# Fitting an antibody Fv to a Bacillus group-specific protein

The chemical problem at this site is to cover greasy strand and loop residues while also satisfying the acids, bases and amides around them. Covering a hydrocarbon side chain is generally favorable, but taking a charged group out of water costs energy unless it finds a partner. The target is a group-specific protein from Bacillus, possibly just one domain of it.

Target sequence: MRVFFRSESGELILDSKNEDVASLMAVLRETNSIKIGLFNYDVKKYKLEYYRHPKNEEPEKELNIILERNYNDQ

Starting Fv: VH: QVQLVQSGAEVKKPGSSVKVSCKASGYTFTSYDLHWVRQAPGQGLEWMGWINAKNDNTQYNEKFKGRVTITADKSTSTAYMELSSLRSEDTAVYYCARLGDSLDYWGQGTTVTVSS VL: DIQMTQSPSSLSASVGDRVTITCKASQNIYIQLAWYQQKPGKAPKSLISSSSTLESGVPSRFSGSGSGTDFTLTISSLQPEDFATYFCQQQFSQTVTFGQGTKVEIK

Computed backbone of the complex, before any changes:
Amino acid sequence: MRVFFRSESGELILDSKNEDVASLMAVLRETNSIKIGLFNYDVKKYKLEYYRHPKNEEPEKELNIILERNYNDQ
Amino acid sequence: QVQLVQSGAEVKKPGSSVKVSCKASGYTFTSYDLHWVRQAPGQGLEWMGWINAKNDNTQYNEKFKGRVTITADKSTSTAYMELSSLRSEDTAVYYCARLGDSLDYWGQGTTVTVSS
Amino acid sequence: DIQMTQSPSSLSASVGDRVTITCKASQNIYIQLAWYQQKPGKAPKSLISSSSTLESGVPSRFSGSGSGTDFTLTISSLQPEDFATYFCQQQFSQTVTFGQGTKVEIK
Repeated sequence: MRVFFRSESGELILDSKNEDVASLMAVLRETNSIKIGLFNYDVKKYKLEYYRHPKNEEPEKELNIILERNYNDQ
Repeated sequence: QVQLVQSGAEVKKPGSSVKVSCKASGYTFTSYDLHWVRQAPGQGLEWMGWINAKNDNTQYNEKFKGRVTITADKSTSTAYMELSSLRSEDTAVYYCARLGDSLDYWGQGTTVTVSS
Repeated sequence: DIQMTQSPSSLSASVGDRVTITCKASQNIYIQLAWYQQKPGKAPKSLISSSSTLESGVPSRFSGSGSGTDFTLTISSLQPEDFATYFCQQQFSQTVTFGQGTKVEIK
């Protein structure tokens, strides 16, 4: 499944193809935080989107993880 | 108002060490990483490392191969950068800078001159 | 390390000119790029974070764009105070790198 990390305004911070979503979610649900590059983020929401291409019978899935900058890394 | 005030200029001999201080004010010291960046005369910016002022975690530029040590004193809101085994090519202006969304506040710079 | 390559290394321009400086990353850094201005004898000043977000107090004639590997700083109408050296910086890695700088000169 593809995973997208986005700002609240929708800008793409990082993406991952063929992510091990179970392991990722296990950590993020416990920590509610992620460091990407130099910056710390809090997870604001998870948004699972399903869509179907007319020629494909199986739905495609994307996990969007909405992040907010955390300036207090306490 | 956010301010970073650095220690004064230093003249050093090759093989010695220098320790530059950076005193922060006007913000919560432990909430922001602090970076050290140097600039040799007529040259660009060279990143040396950063410290997380809350937990003392550091990251260094491998170019310096353990010659650089960055520390922080929470009780005085002061970061330090120590560079050892000085060489003439270490002659530069040394800056501290706070990481917000970018390196948004910089110290005034500390000139370190290494000459025999 | 992520290499940051600026173009051009220097340029000459007149007051009122539109100036464009580019920065290329050796790998995808998404939007995680900042721009700095430095005048002689002074510390750098942050202009732009996250590719396109103007820092507080920066004049609106400055703009940034780009994502991935190719980024642009634009000055829409160059002013006398804009003659300086400009640096890009990637913020994607835990190890920071700057571009080599672009000097904007009067002529």

Numbering runs sequentially along each chain, not by an antibody scheme. Binder residues are labelled heavy or light. Every structure and binding effect here comes from computation, not experiment.

## Trial 1: heavy D101->Y

The predicted verdict on heavy D101->Y is reduced binding. In CDR-H3, the aspartate forms a salt bridge with target R69 and both hydrogen-bonds to and packs against target Y71. Tyrosine removes the charge and adds bulk, either of which could hurt, but the variant has no reliable pose to inspect. The starting design remains the running best.

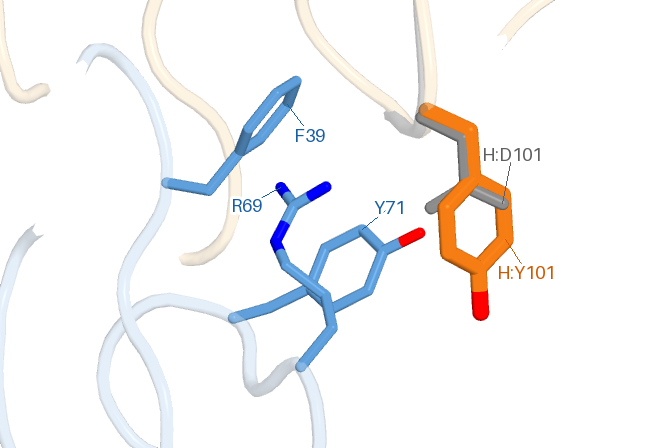
Heavy D101->Y beside target F39, R69 and Y71, with the old side chain gray, the new one orange and target residues blue. In every panel, a dashed line is a polar contact in that particular model; some don't hold up in repeat predictions, and the text doesn't count them.

## Trial 2: heavy L99->I and heavy G100->A

From what the model says, heavy L99->I with heavy G100->A likely diminishes binding. In CDR-H3, leucine rests on target L38 and F39, whereas isoleucine, which branches closer to the backbone, keeps only F39. Alanine preserves the backbone hydrogen bond to target R69, and light Y30 gains one to the backbone of target D15. The lost packing is a plausible cause, though neither substitution is isolated. Both are dropped.

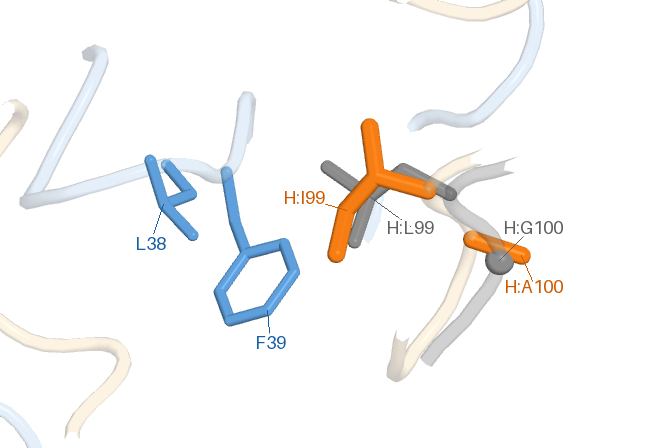
Heavy L99->I and G100->A near target L38 and F39.

## Trial 3: heavy Y32->Q

Here is the computed call for heavy Y32->Q: binding is about flat. The CDR-H1 tyrosine lies against target Y71, while glutamine finds no lasting partner. Light Y30 again gains its bond to the target D15 backbone. Either that compensates or the ring contact is worth little. Tyrosine stays.

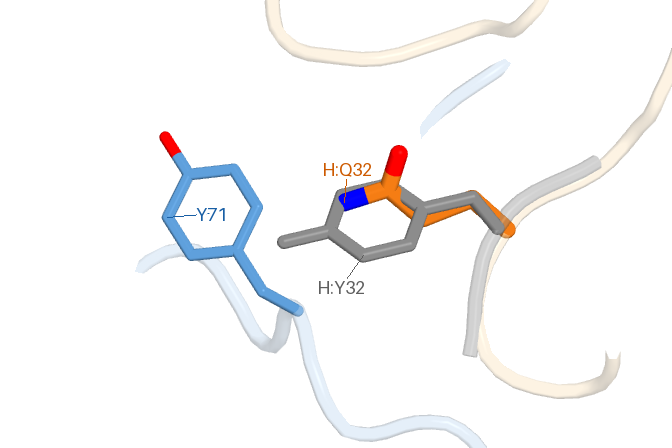
Heavy Y32->Q near target Y71.

## Trial 4: heavy Y32->W and heavy D33->N

The predicted effect of heavy Y32->W with heavy D33->N, judged against the running best, is roughly neutral. Tryptophan packs on target Y71 as tyrosine does. The aspartate only grazes target K35 and L38, while asparagine settles against target Q74. A larger ring and a neutral amide bring no net benefit, and neither is kept.

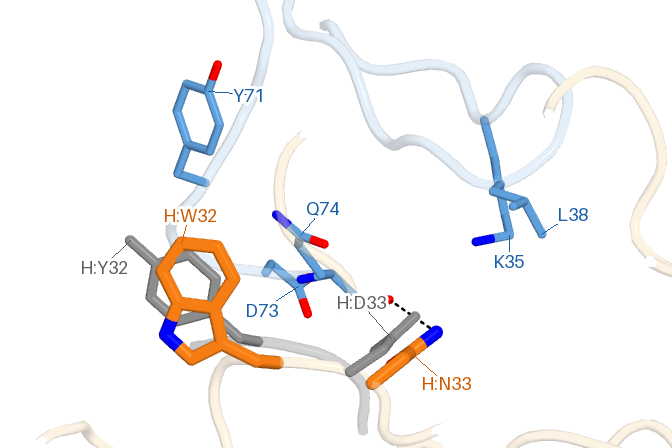
Heavy Y32->W and D33->N with target K35, L38, Y71, D73 and Q74.

## Trial 5: heavy L99->I and light Y30->R

The modelled verdict on heavy L99->I with light Y30->R is sharply reduced binding. Light Y30, in CDR-L1, covers target L12, I13 and L14 and hydrogen-bonds to target D15. Arginine might seem a good partner for that acid, but it is a poor substitute for a ring on a hydrophobic surface. Heavy L99 also covers greasy residues, so both changes could disturb packing. Without a trustworthy pose, this remains inference. The pair is discarded.

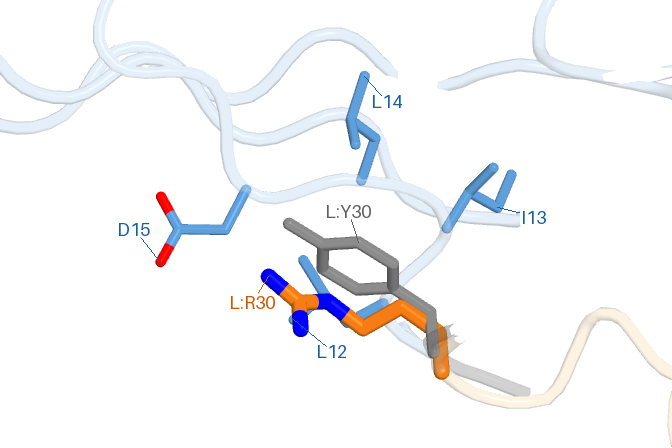
Light Y30->R beside target L12, I13, L14 and D15.

## Trial 6: light Y30->W and light S93->H

The model suggests that light Y30->W with light S93->H likely diminishes binding. Tryptophan holds on to target L12, L14 and the D15 hydrogen bond, but loses I13. In CDR-L3, histidine skims target G37 and L38 just as serine does. The bigger ring may fit less well, although histidine could share the blame. Neither carries forward.

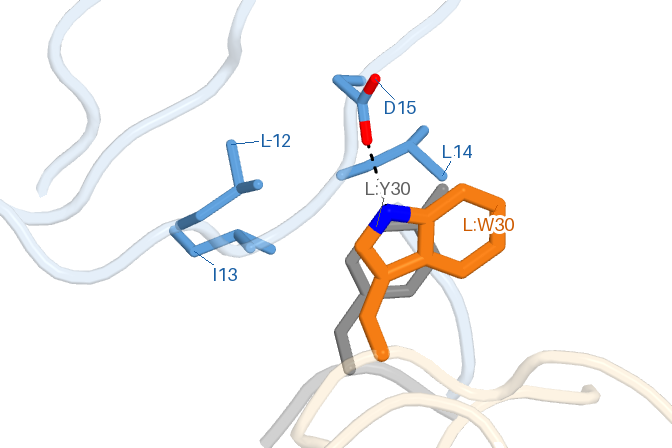
Light Y30->W against target L12, I13, L14 and D15.

## Trial 7: heavy G100->R and light I31->K

Here is the predicted call for heavy G100->R with light I31->K: binding is up. Arginine retains the backbone hydrogen bond to target R69 and adds packing on target Y71, where glycine has no side chain to offer. In CDR-L1, lysine keeps isoleucine's packing on target E11 and adds a salt bridge, its long hydrocarbon stem and charged tip each finding a use. Either could drive the gain. Both enter the new running best.

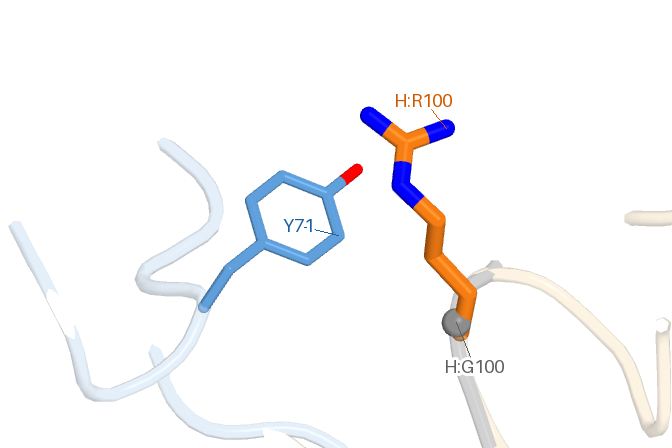
Heavy G100->R next to target Y71.

## Trial 8: heavy D101->T and light Y30->W

Judged against the running best, the expected effect of heavy D101->T with light Y30->W is a reduction in binding. Threonine gives up the salt bridge to target R69 and the hydrogen bond to target Y71, and only brushes the surface. Tryptophan this time reproduces tyrosine's contacts with target L12 through D15. The missing carboxylate is the clearer suspect, consistent with trial 1, but tryptophan appears in an earlier loss too. Both are rejected.

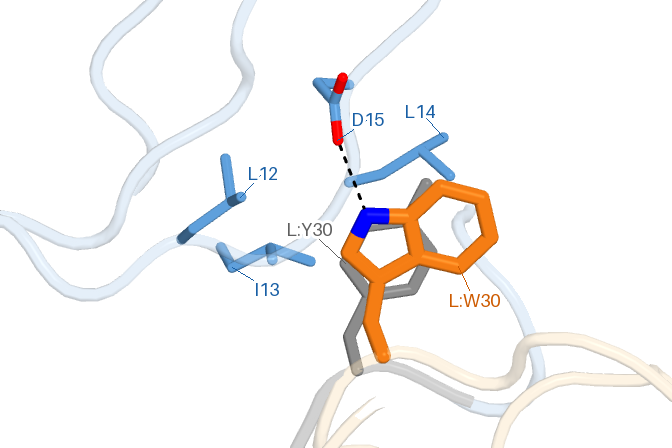
Light Y30->W alongside target L12, I13, L14 and D15.

## Trial 9: heavy S31->D and heavy R100->G

The computed verdict on heavy S31->D with heavy R100->G is weaker binding. Returning to glycine preserves the backbone bond to target R69 but removes the packing on target Y71. In CDR-H1, serine sits against target D73, whereas aspartate merely grazes target Y71 and N72, perhaps repelled by the like charge. Light Q91 gains a backbone hydrogen bond with target L38, which is not enough to compensate. The running best is unchanged.

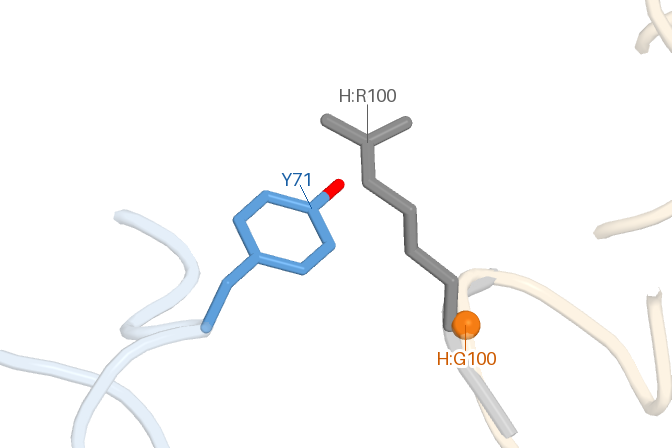
Heavy R100->G near target Y71.

## Trial 10: heavy S31->N

According to the model, heavy S31->N likely has little effect on binding. Serine's contact with target D73 gives way to glancing contacts with target N72 and Q74, and heavy Y32 slips off target Y71. These contacts appear to be cheap to lose. Serine stays.

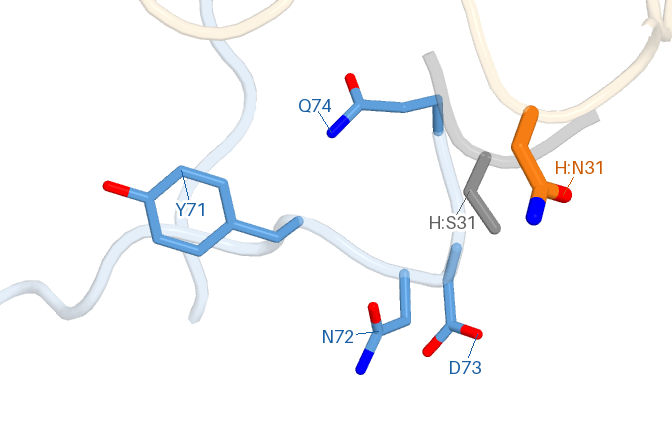
Heavy S31->N beside target Y71, N72, D73 and Q74.

## Trial 11: heavy T28->Q and light S93->R

The modelled call for heavy T28->Q with light S93->R is that binding is about flat. The CDR-H1 threonine hardly reaches target D73, and glutamine makes no steady contact. Arginine, like serine, only skims target G37 and L38. Elsewhere, light Q91 gains the backbone bond with target L38 while heavy Y32 loses target Y71. Both substituted positions look peripheral, and neither change is kept.

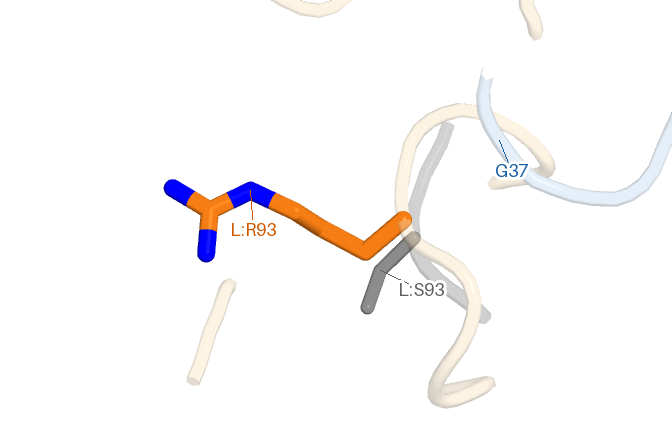
Light S93->R near target G37.

## Trial 12: heavy S31->N and heavy D33->S

The predicted effect of heavy S31->N with heavy D33->S, relative to the running best, is an improvement in binding. Asparagine trades serine's contact with target D73 for packing on target N72 and a backbone-to-backbone hydrogen bond with target Q74. Position 33 goes from grazing target K35 and L38 to grazing Q74. Heavy Y32 moves from target Y71 to Q74, and heavy K54 gains packing on D73.

Since heavy S31->N alone is neutral, the serine seems to matter, by itself or through the pairing. A smaller, uncharged residue may let the target's tail settle along CDR-H1. Both substitutions join the running best.

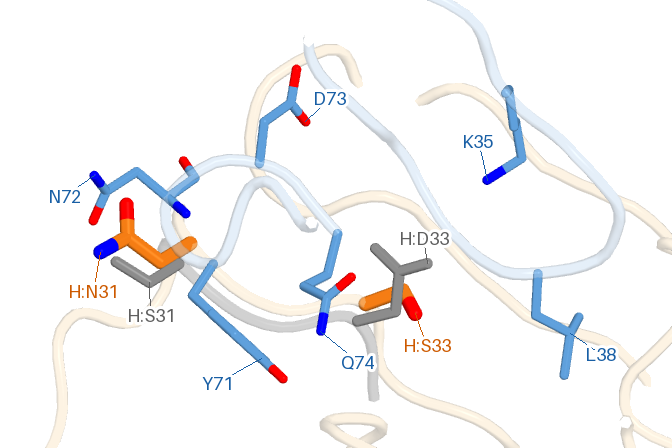
Heavy S31->N and D33->S with target K35, L38, Y71, N72, D73 and Q74.

## Trial 13: heavy Y32->F

The predicted verdict on heavy Y32->F is essentially unchanged binding. Phenylalanine packs on target Q74 just as tyrosine does, and heavy S33 gains a hydrogen bond to that residue's backbone. The hydroxyl looks dispensable, but with no gain the running best keeps it.

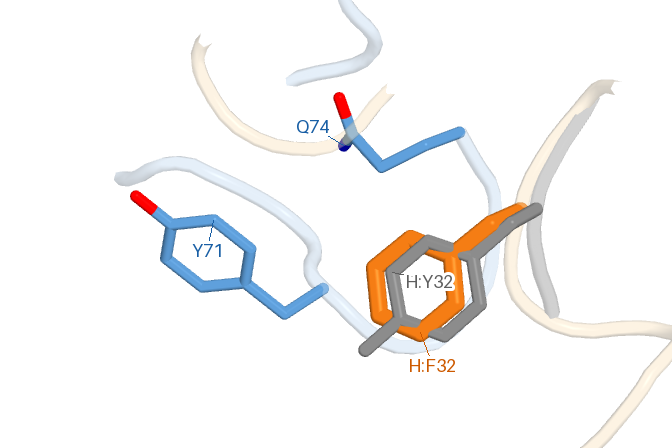
Heavy Y32->F near target Y71 and Q74.

## Trial 14: light Y30->V and light Q91->M

From what the model says, light Y30->V with light Q91->M likely diminishes binding severely. Valine reaches only target L12, abandoning I13, L14 and the D15 hydrogen bond, and light Q32 loses its bond to the target I13 backbone. In CDR-L3, methionine adds target L38 to glutamine's contact with target F39, while heavy S33 again bonds to the target Q74 backbone. The losses around valine are the likeliest cause, suggesting that hydrophobicity without reach is insufficient. Both substitutions are dropped.

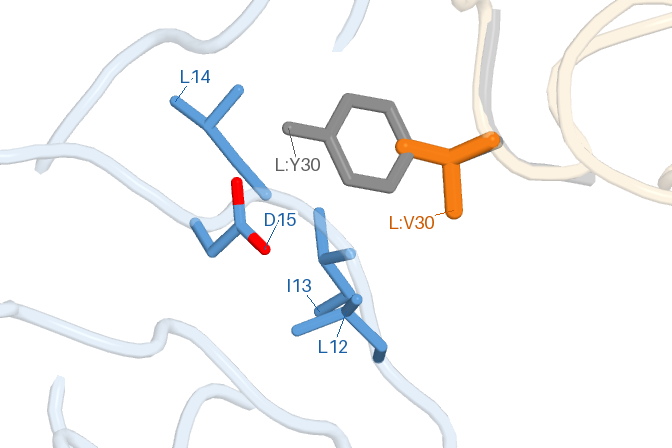
Light Y30->V beside target L12, I13, L14 and D15.

## Trial 15: heavy Y32->V and light K31->R

Here is the computed call for heavy Y32->V with light K31->R: binding is roughly flat. Valine still packs on target Q74, and arginine reproduces lysine's packing and salt bridge with target E11. Either long cation seems able to serve that acid. The running best stands.

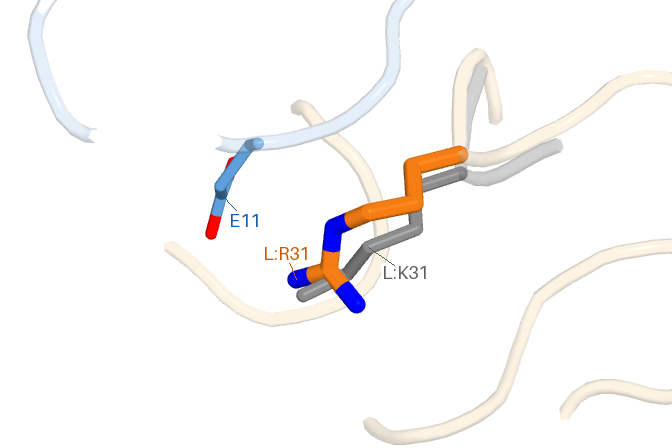
Light K31->R next to target E11.

## Trial 16: light Q32->F

The modelled effect of light Q32->F on binding, judged against the running best, is an improvement. The CDR-L1 glutamine hydrogen-bonds to the backbone of target I13. Phenylalanine gives that up and packs against target I13, I36 and F39. Light Q91 also gains packing on target L38, while light Q94 loses target K35.

This single substitution earns the credit, probably because covering a hydrophobic cluster is worth more here than a polar bond that competes with water. It is carried into the running best.

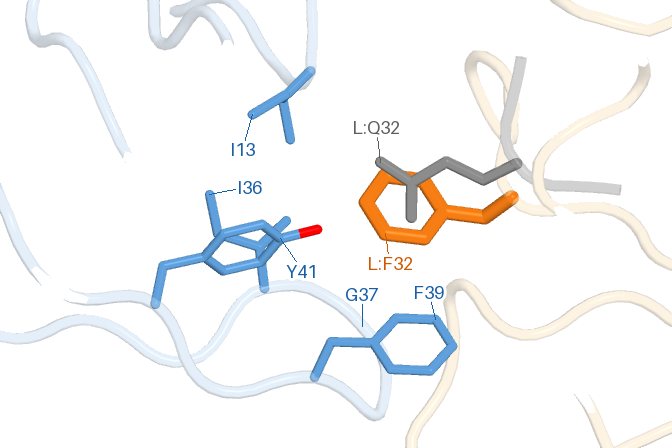
Light Q32->F among target I13, I36, G37, F39 and Y41.

## Trial 17: heavy Y32->Q and light T53->K

The computed verdict on heavy Y32->Q with light T53->K is largely unchanged binding. Glutamine exchanges packing on target Q74 for a hydrogen bond to the target Y71 backbone. In CDR-L2, threonine has no stable target contact, and lysine only just reaches Y71. This looks like an even trade at a tolerant edge, and neither is adopted.

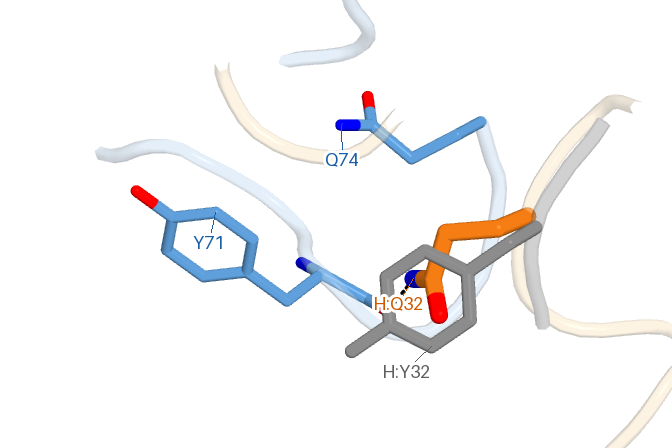
Heavy Y32->Q near target Y71 and Q74.

## Trial 18: heavy K54->N and light F32->M

The model indicates that heavy K54->N with light F32->M likely diminishes binding. In CDR-H2, lysine hydrogen-bonds to the target N72 backbone and packs on target D73, which the shorter asparagine scarcely reaches. Methionine keeps target I36 and F39 but loses I13. Light K31 also loses its packing on target E11, although light Q94 regains target K35. Either substitution could explain the decline, and neither is kept.

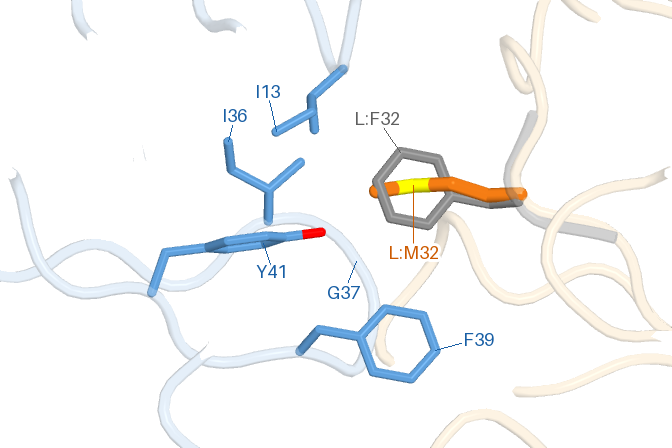
Light F32->M among target I13, I36, G37, F39 and Y41.

## The overall best design

The best design comes from trial 16 and carries heavy S31->N, D33->S and G100->R with light I31->K and Q32->F. Its interface is modelled confidently, and it is predicted to bind far better than the start.

Final Fv: VH: QVQLVQSGAEVKKPGSSVKVSCKASGYTFTNYSLHWVRQAPGQGLEWMGWINAKNDNTQYNEKFKGRVTITADKSTSTAYMELSSLRSEDTAVYYCARLRDSLDYWGQGTTVTVSS VL: DIQMTQSPSSLSASVGDRVTITCKASQNIYKFLAWYQQKPGKAPKSLISSSSTLESGVPSRFSGSGSGTDFTLTISSLQPEDFATYFCQQQFSQTVTFGQGTKVEIK

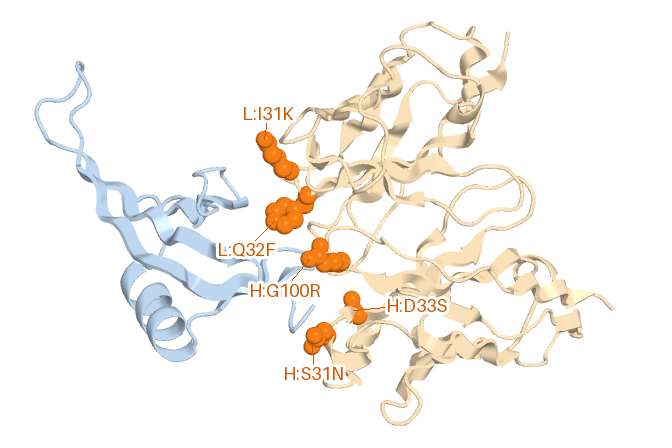
The whole final complex, with the target pale blue, the binder pale orange and side chains that differ from the start as orange spheres.

## What this target wants from a binder

The predictions favor a hydrophobic center covered by well-fitted side chains: tyrosine at light 30 across target L12 to D15, phenylalanine at light 32 on target I13, I36 and F39, and leucine at heavy 99 on target L38 and F39. Light Q91, F92 and V96 add further packing.

Around that center, they favor aspartate at heavy 101 for target R69 and Y71, arginine at heavy 100 against Y71, and lysine or arginine at light 31 for target E11. The target's tail, N72 to Q74, suits heavy N31 paired with S33, supported by heavy K54. Heavy 32 tolerates many side chains, while heavy 28 and light 53 and 93 show little to gain.

The changes to avoid are replacing heavy D101 or light Y30 and, more tentatively because the evidence comes from paired substitutions, putting isoleucine at heavy 99, an acid at heavy 31, methionine at light 32 or a shorter residue at heavy 54.